Designing a minibinder against a protein-serine/threonine phosphatase

The site on this protein-serine/threonine phosphatase posed a mixed chemical problem. Aromatic and aliphatic side chains lay among acids, bases and exposed backbone, so a binder had to cover greasy surface while accommodating polar groups that would otherwise face water. The starting design was a helical minibinder of 63 residues. All structures and binding effects described here were computed, and none was measured.

Target sequence: MESSVITQVRKEDVQLSSKTAQEKSSPKKPRSPKLFKALFCCLQAQDVLRPPPATQDASLQSEDSGLVATTLGPRLLPEMTVQDQGKICVVIDLDETLVHSSFKPISNADFIVPVEIEGTTHQVYVLKRPHVDVFLQRMGELFECVLFTASLAKYADPVTDRLDQRRVFRTRLFRESCVFHQGCYVKDLSRLGRELSKTLILDNSPASYIFHPENAVPVLSWFDDHEDAELLNLLPIFEELSRAEDIYSGLGQMRAP

Starting binder sequence: MDKSDAFLFLGLAMKRAYHSGDAEELRRVAERAARVLPEEDAAYIERRVRALLEEVERRARRR

Predicted structure:
């Protein structure tokens, strides 16, 4: 009896996901401009998609990226644990993807972290994106999850300690692990020490993954919308990707009309 | 002066200003970043401020 329900859900997943994403708008315009603006803000400012300059990083990325130990320089991740063997690695952003933080005192903050800045302790008020706890729990079951943020550890560690109480993230990477390129901090997946064909990135900023746009699952930037369902809507996509032989074929089928 | 601390502070101040719709404070963040941050961090903050300013101003004109 439950098998027919599961079968129906699988057959309709792609249609329901795209239909839900398309059909939920009551207001005529507000949702699209914020999403697309936030996704492209760094690209617009820098025009990073223009014809390639002579960059050494790009040439190194095109060389043997599928081979073991093909990266030049130290790997960002330790060896994969036995528990995670065979899993796809997912790099996940923190700010405006899972949480939104600021100095603005708000009475409905989910938690507050003290951060010492220039000798003074500041209170950082943190809002959690709706459904983030369920999302992270499921992602940790399906993937090797890695936090990768352009933020500093002094801020991002205590925020992640409060957010990730189940220890879903195996590793945390911070700004010093990013590559600065044309005004953006880029999360260069070729430096992780994982096969790119089994690596995904979830980040609200396309500038973060300009070296590997084919590995990205885009996500809307989040600030404070309590009705946001983006993380729930992403779970069926990640469920399907977790079973893919490689992520390029999996993502390509999802983008096909 | 601790340049990492300044980067973190200005990034969080930028988010506060954006959340509040405060275009003047966004501009002040970019000006301070240019004075106190290393060139790469200042460029990063300036770019993010520029994009956020366009969104704040677009929202204000729509209303």
């Amino acid at each position: 009896m439950e098998s027919s329900v599961i079968t129906q859900v699988r057959k309709e997943d792609v249609q329901l996901s795209s239909k839900t994403a398309q059909e939920k708008s009551s207001p005529k315009k507000p949702r699209s401009p914020k999403l697309f603006k936030a996704l492209f803000c760094c690209l617009q400012a820098q025009d990073v998609l223009r014809p390639p300059p002579a960059t050494q990083d790009a040439s190194l990325q095109s060389e043997d990226s599928g081979l073991v130990a093909t990266t030049l320089g130290p790997r960002l991740l330790p060896e994969m644990t036995v528990q995670d063997q065979g899993k796809i690695c997912v790099v996940i952003d923190l700010d405006e993807t899972l949480v939104h933080s600021s100095f603005k005192p708000i009475s409905n903050a989910d938690f507050i972290v003290p951060v010492e800045i220039e000798g003074t302790t500041h209170q950082v008020y943190v809002l959690k994106r709706p459904h983030v706890d369920v999302f992270l729990q499921r992602m940790g079951e399906l993937f090797e999850c890695v936090l990768f943020t352009a933020s500093l550890a002094k801020y991002a560690d205590p925020v992640t300690d409060r957010l990730d109480q189940r220890r879903v993230f195996r590793t945390r990477l911070f700004r010093e692990s990013c590559v600065f390129h044309q005004g953006c901090y880029v999360k260069d997946l070729s430096r992780l020490g994982r096969e790119l064909s089994k690596t995904l990135i979830l980040d609200n900023s396309p500038a973060s993954y300009i070296f590997h746009p084919e590995n990205a699952v885009p996500v809307l930037s989040w600030f404070d919308d309590h009705e946001d369902a983006e993380l729930l809507n992403l779970l069926p996509i990640f469920e399907e990707l977790s079973r893919a032989e490689d992520i390029y074929s999996g993502l390509g089928q999802m983008r096909a009309p | 002066m601790d340049k990492s601390d300044a980067f973190l502070f200005l990034g969080l101040a930028m988010k506060r200003a954006y959340h509040s719709g405060d275009a003047e404070e966004l501009r002040r963040v970019a000006e301070r970043a240019a004075r106190v941050l290393p060139e790469e961090d200042a460029a990063y903050i300036e770019r993010r401020v520029r994009a956020l300013l366009e969104e704040v101003e677009r929202r204000a004109r729509r209303r």

In the starting model, the binder's first helix laid F7, L8, F9 and L12 across a surface that included target F103, I117, L152 and Y155. On either side, binder D5 paired with target K154, and binder K15 with target D95 and E96. The third helix met the target around R175, F180 and Y185.

Trial 1 introduced L12F in the first helix, and the variant ranked far lower than the start. The leucine had rested against target S101, F103 and V124, whereas the phenylalanine variant could not be placed reliably. The larger ring may have been hard to accommodate in this version of the interface.

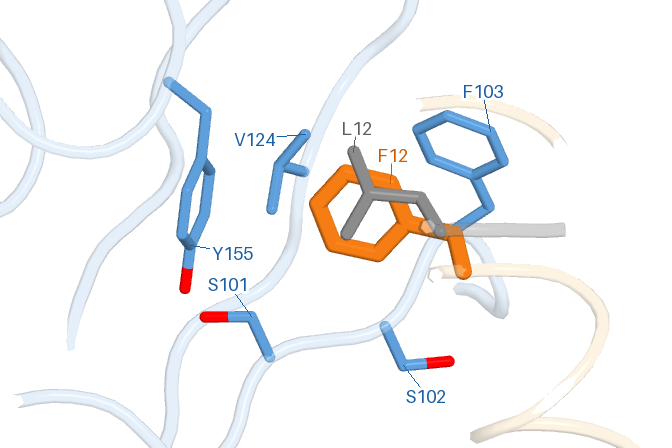
Binder mutation L12F near target S101, F103, V124 and Y155, with the old side chain in gray, the new one in orange and target residues in blue. Each close-up shows one of several predicted models, with close polar atoms joined by dashes; a bond that most other predictions lack is treated as absent in the text.

Trial 2 made F9M in the same helix, and predicted affinity decreased. The phenylalanine had covered target F103, I117 and H122, and with methionine no dependable binding mode emerged. A flexible chain was probably a poor substitute for a broad, rigid ring, even though both are hydrophobic.

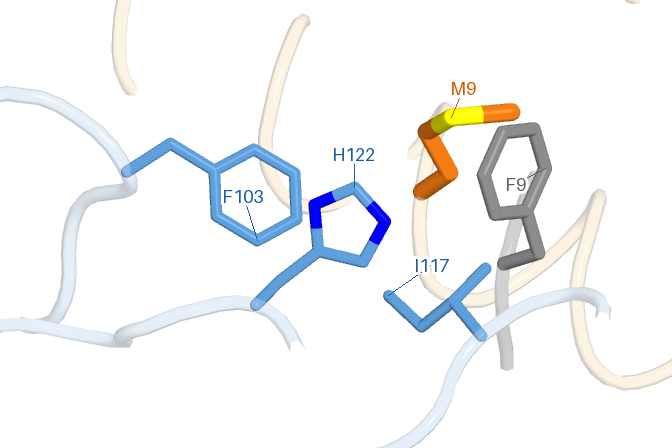
Binder mutation F9M beside target F103, I117 and H122.

In trial 3, D41N in the third helix had a strongly negative predicted effect. The aspartate had formed a salt bridge with target R175 and a hydrogen bond to Y185, and the variant's position was uncertain. Since asparagine keeps roughly the same shape but is neutral, the charge seemed to be what mattered.

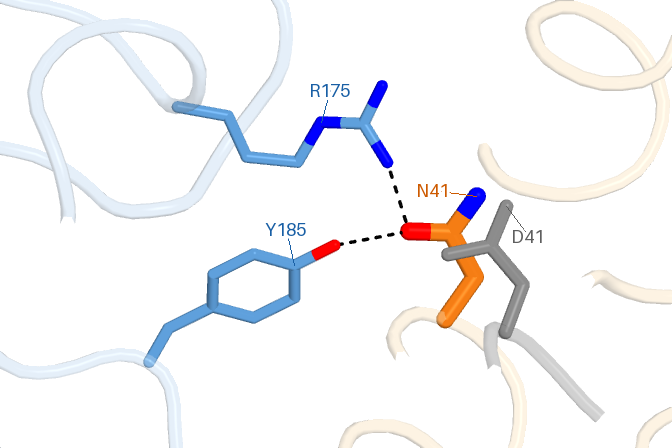
Binder mutation D41N with target R175 and Y185.

Trial 4 reversed a charge in the first helix with R16D, and the modelled interface improved. The arginine had lain against target F103 and K104, while the aspartate hydrogen-bonded to S102 and still touched K104, plausibly a more comfortable neighbour for an acid. The binder also shifted, bringing its H19 onto target F223 and into a hydrogen bond with D224, and its Y44 onto target C184. This became the best design so far.

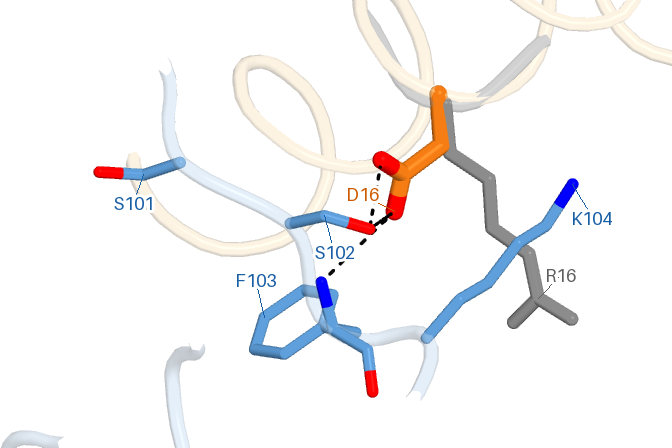
Binder mutation R16D near target S102, F103 and K104, with the old binder superposed on the new pose.

Trial 5 added a hydroxyl in the first helix through F7Y, and predicted affinity fell sharply. The phenylalanine had sat against target L152, R175 and Y185. The tyrosine variant gave no trustworthy complex, so its contacts could not explain the loss.

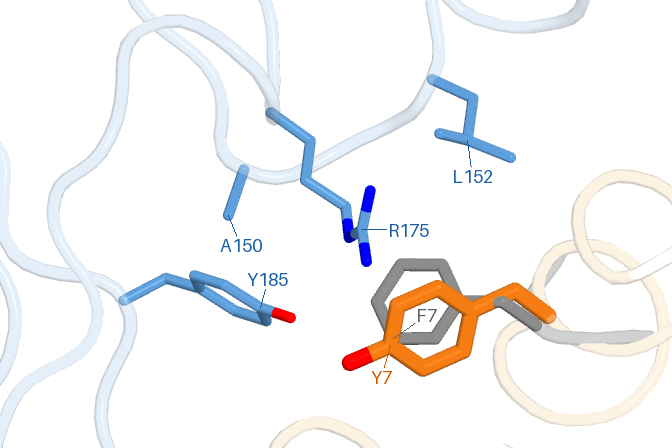
Binder mutation F7Y, overlaid on the earlier pose, with target A150, L152, R175 and Y185.

Trial 6, A51I in the third helix, left the ranking essentially unchanged. Although the binder moved, neither side chain kept a lasting contact with the target, so the added bulk apparently had nothing to cover. The alanine was retained.

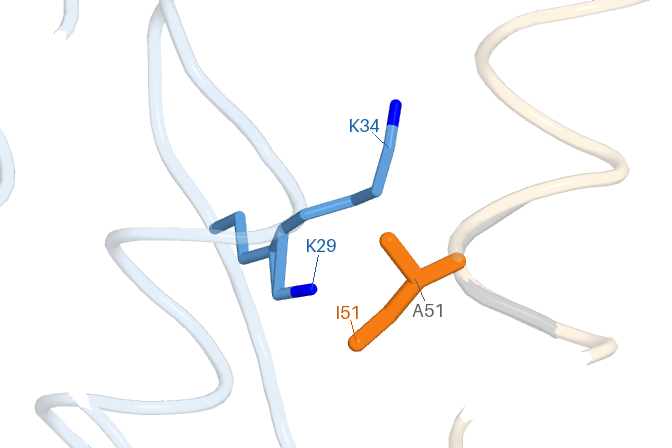
Binder mutation A51I with target K29 and K34, shown in the new pose.

Trial 7 repeated L12F, now alongside D16, and the variant ranked higher. In this background the leucine had reached only target F103, whereas the ring, after a shift of the binder, touched S101, F103 and Y155. Only R16D distinguished this from trial 1, so the repositioning it brought had probably made room for a larger residue. The best design so far now carried R16D and L12F.

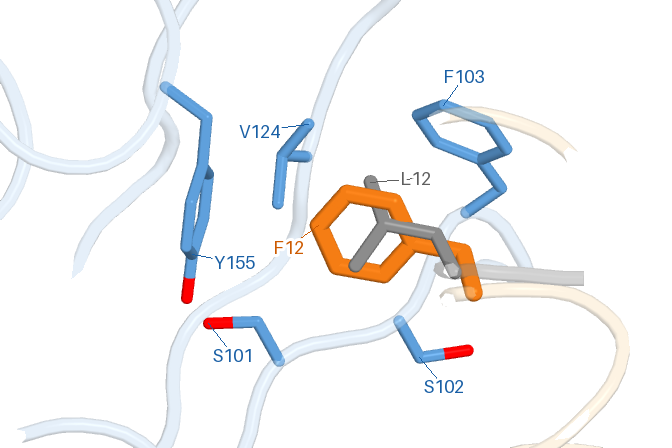
Binder mutation L12F among target S101, S102, F103, V124 and Y155.

With D41W in trial 8, the modelled interface deteriorated badly. The links to target R175 and Y185 disappeared, the tryptophan found no stable partner, and the displaced binder lost the contact between its L8 and target K154. As with asparagine, removing the carboxylate appeared costly.

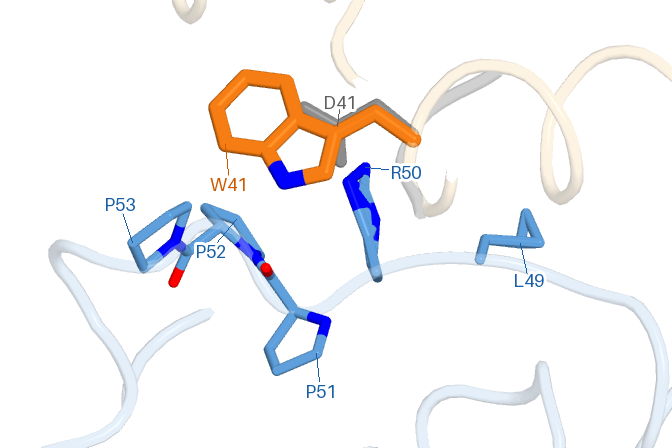
Binder mutation D41W with target L49, R50, P51, P52 and P53, shown in the new pose.

Trial 9 put L8D into the first helix, giving what was expected to be a much weaker binder. The leucine had nestled against target K154 and Y155, and the variant had no well-defined placement. A nearby lysine might seem to invite an acid, but its long hydrocarbon stem and the tyrosine ring more likely called for a nonpolar partner.

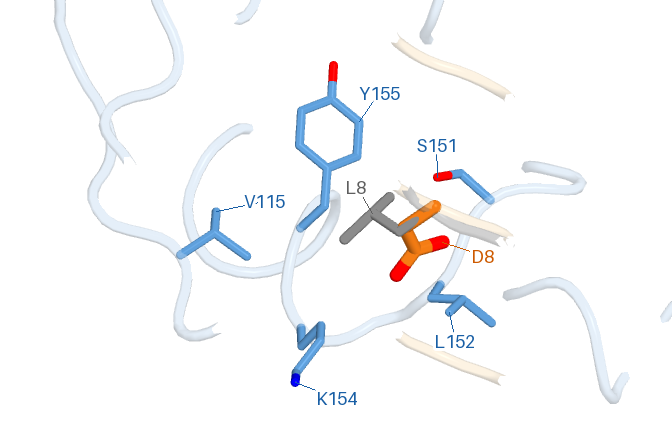
Binder mutation L8D, overlaid on the earlier pose, near target V115, L152, K154 and Y155.

Trial 10 trimmed a side chain with D16A, and predicted affinity decreased greatly. Alanine lost the hydrogen bond to target S102 and made no consistent contact in its place. The binder shifted, and its H19 also lost the bond to target D224. This suggested that the aspartate contributed something of its own, beyond the removal of arginine.

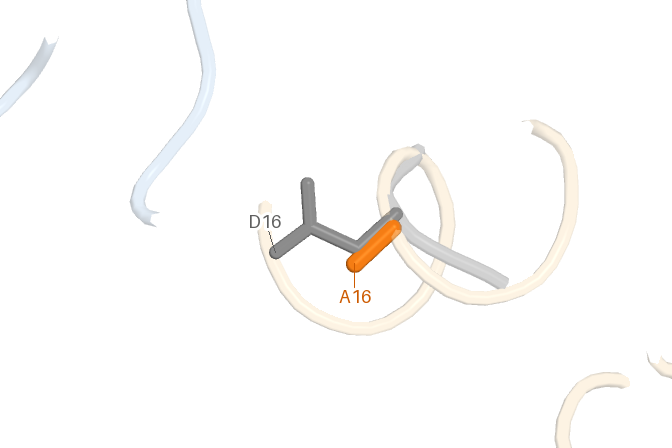
Binder mutation D16A in the new pose, with no target residue near enough to draw.

Trial 11 combined F12L and A51L, and the predicted effect was negative. Binder position 12 gave up target S101 and Y155, keeping F103. Binder L51 engaged target V48 and L49, where alanine had only grazed V48, and binder L8 gained target I117 as the pose changed. Loss of the ring would fit trial 7, but the effects of the two mutations could not be separated, and neither was kept.

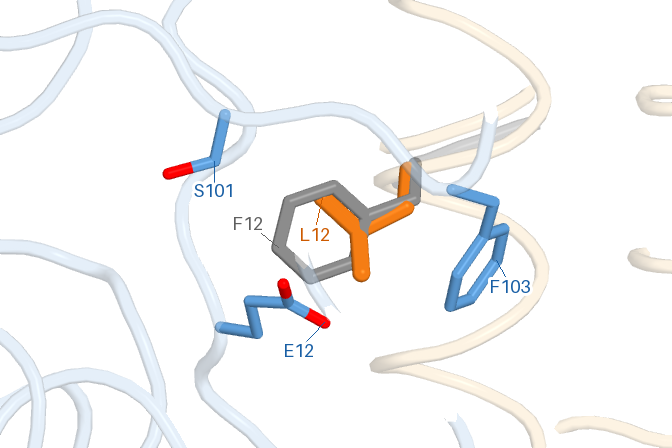
Binder mutation F12L with target E12, S101 and F103, shown in the new pose.

Trial 12 returned to F7Y, and predicted affinity increased. The ring stayed on target L152 and R175 and, in an adjusted pose, also met Y185, while the hydroxyl bonded to the backbone of A150. The only sequence difference from trial 5 was binder F12, which may have seated the helix so that this geometrically demanding bond could form. Y7 joined F12 and D16 in the best design so far.

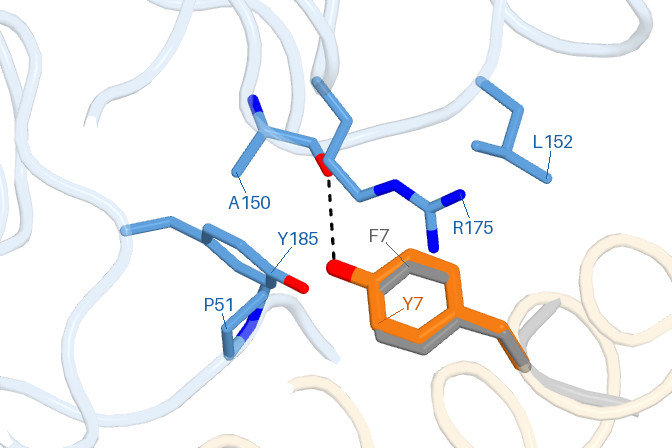
Binder mutation F7Y with target A150, L152, R175 and Y185, shown in the new pose.

In trial 13, the D16Y variant ranked far lower. By then the aspartate only brushed target S102 and K104, yet replacing it left the binding mode unresolved. Such light contacts hardly explained the size of the loss, though a preference for a short acid would also fit the results with arginine and alanine.

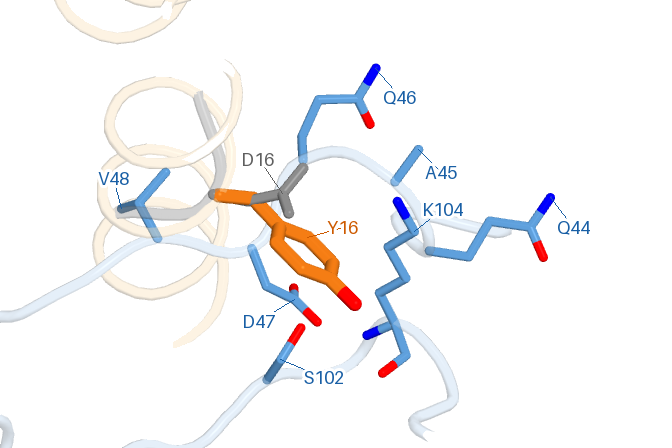
Binder mutation D16Y, overlaid on the earlier pose, near target Q46, D47, V48, S102 and K104.

Trial 14 made L52A in the third helix, and the predicted effect was about neutral. Neither residue held a persistent contact with the target. The binder adopted a different pose with no clear advantage, and the mutation was not carried forward.

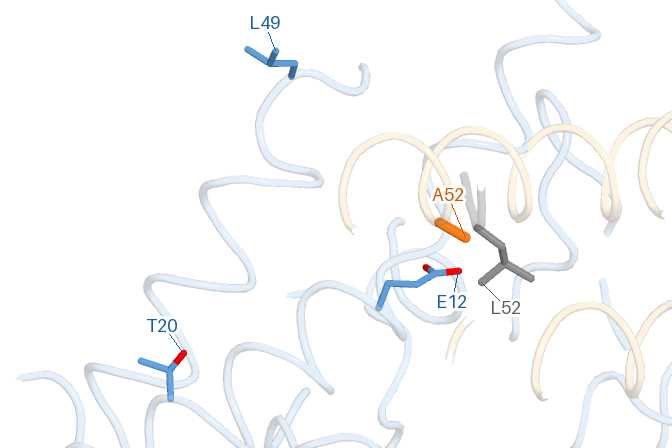
Binder mutation L52A with target E12, T20 and L49.

Trial 15 paired S4D and H19Q at opposite ends of the first helix, and the modelled interface improved. The serine had scarcely reached target L152 and R175, whereas the aspartate leaned on L152 and formed a salt bridge with R175 as the binder shifted. Binder Q19 stayed against target F223 but lacked the histidine's hydrogen bond to D224. The new charge pair offered a plausible explanation, but neither mutation was tested alone. Both were kept.

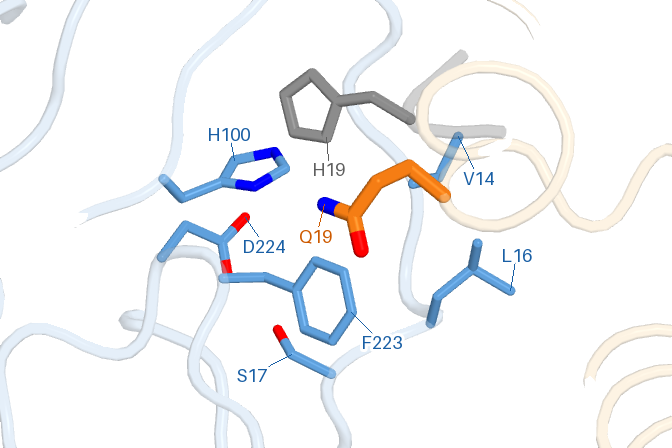
Binder mutation H19Q near target H100, F223 and D224.

The best design overall carried S4D, F7Y, L12F, R16D and H19Q. It ranked far higher than the start, and its interface was predicted with confidence.

Final binder sequence: MDKDDAYLFLGFAMKDAYQSGDAEELRRVAERAARVLPEEDAAYIERRVRALLEEVERRARRR

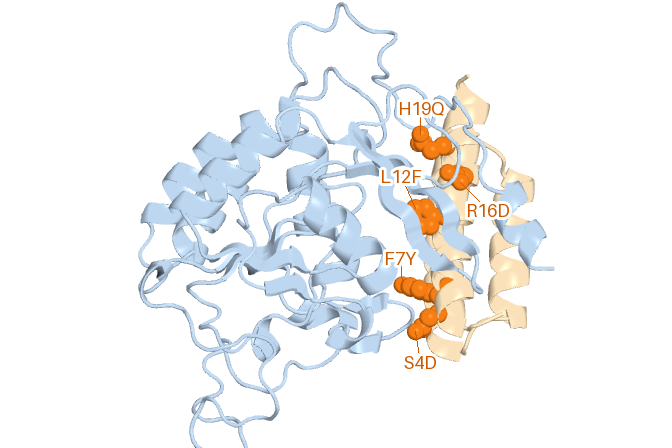
The whole final complex, with the target in pale blue, the binder in pale orange and the side chains that differ from the start as orange spheres.

Taken together, the predictions favored a hydrophobic face on the binder's first helix, with L8 against target K154 and Y155, an aromatic F9 on target F103, and F12 spanning target S101, F103, V124 and Y155. Binder Y7 added a ring on target L152 and a hydroxyl for the A150 backbone. These preferences depended on context, since F12 helped only once D16 was present, and Y7 only after F12.

Around that face, the models favored short acids, with binder D41 facing target R175 and Y185, and binder D16 beside target S102 and K104. The final model also paired binder D4 with target R175, D5 with target K154, and K15 with target D95 and E96, though their individual contributions were untested. Single mutations at binder positions 51 and 52 offered no predicted gain. The changes to avoid, by these predictions, were putting an acid at position 8, giving up the ring at 9, and replacing the aspartate at 16 or 41 with a neutral residue, whether small or bulky.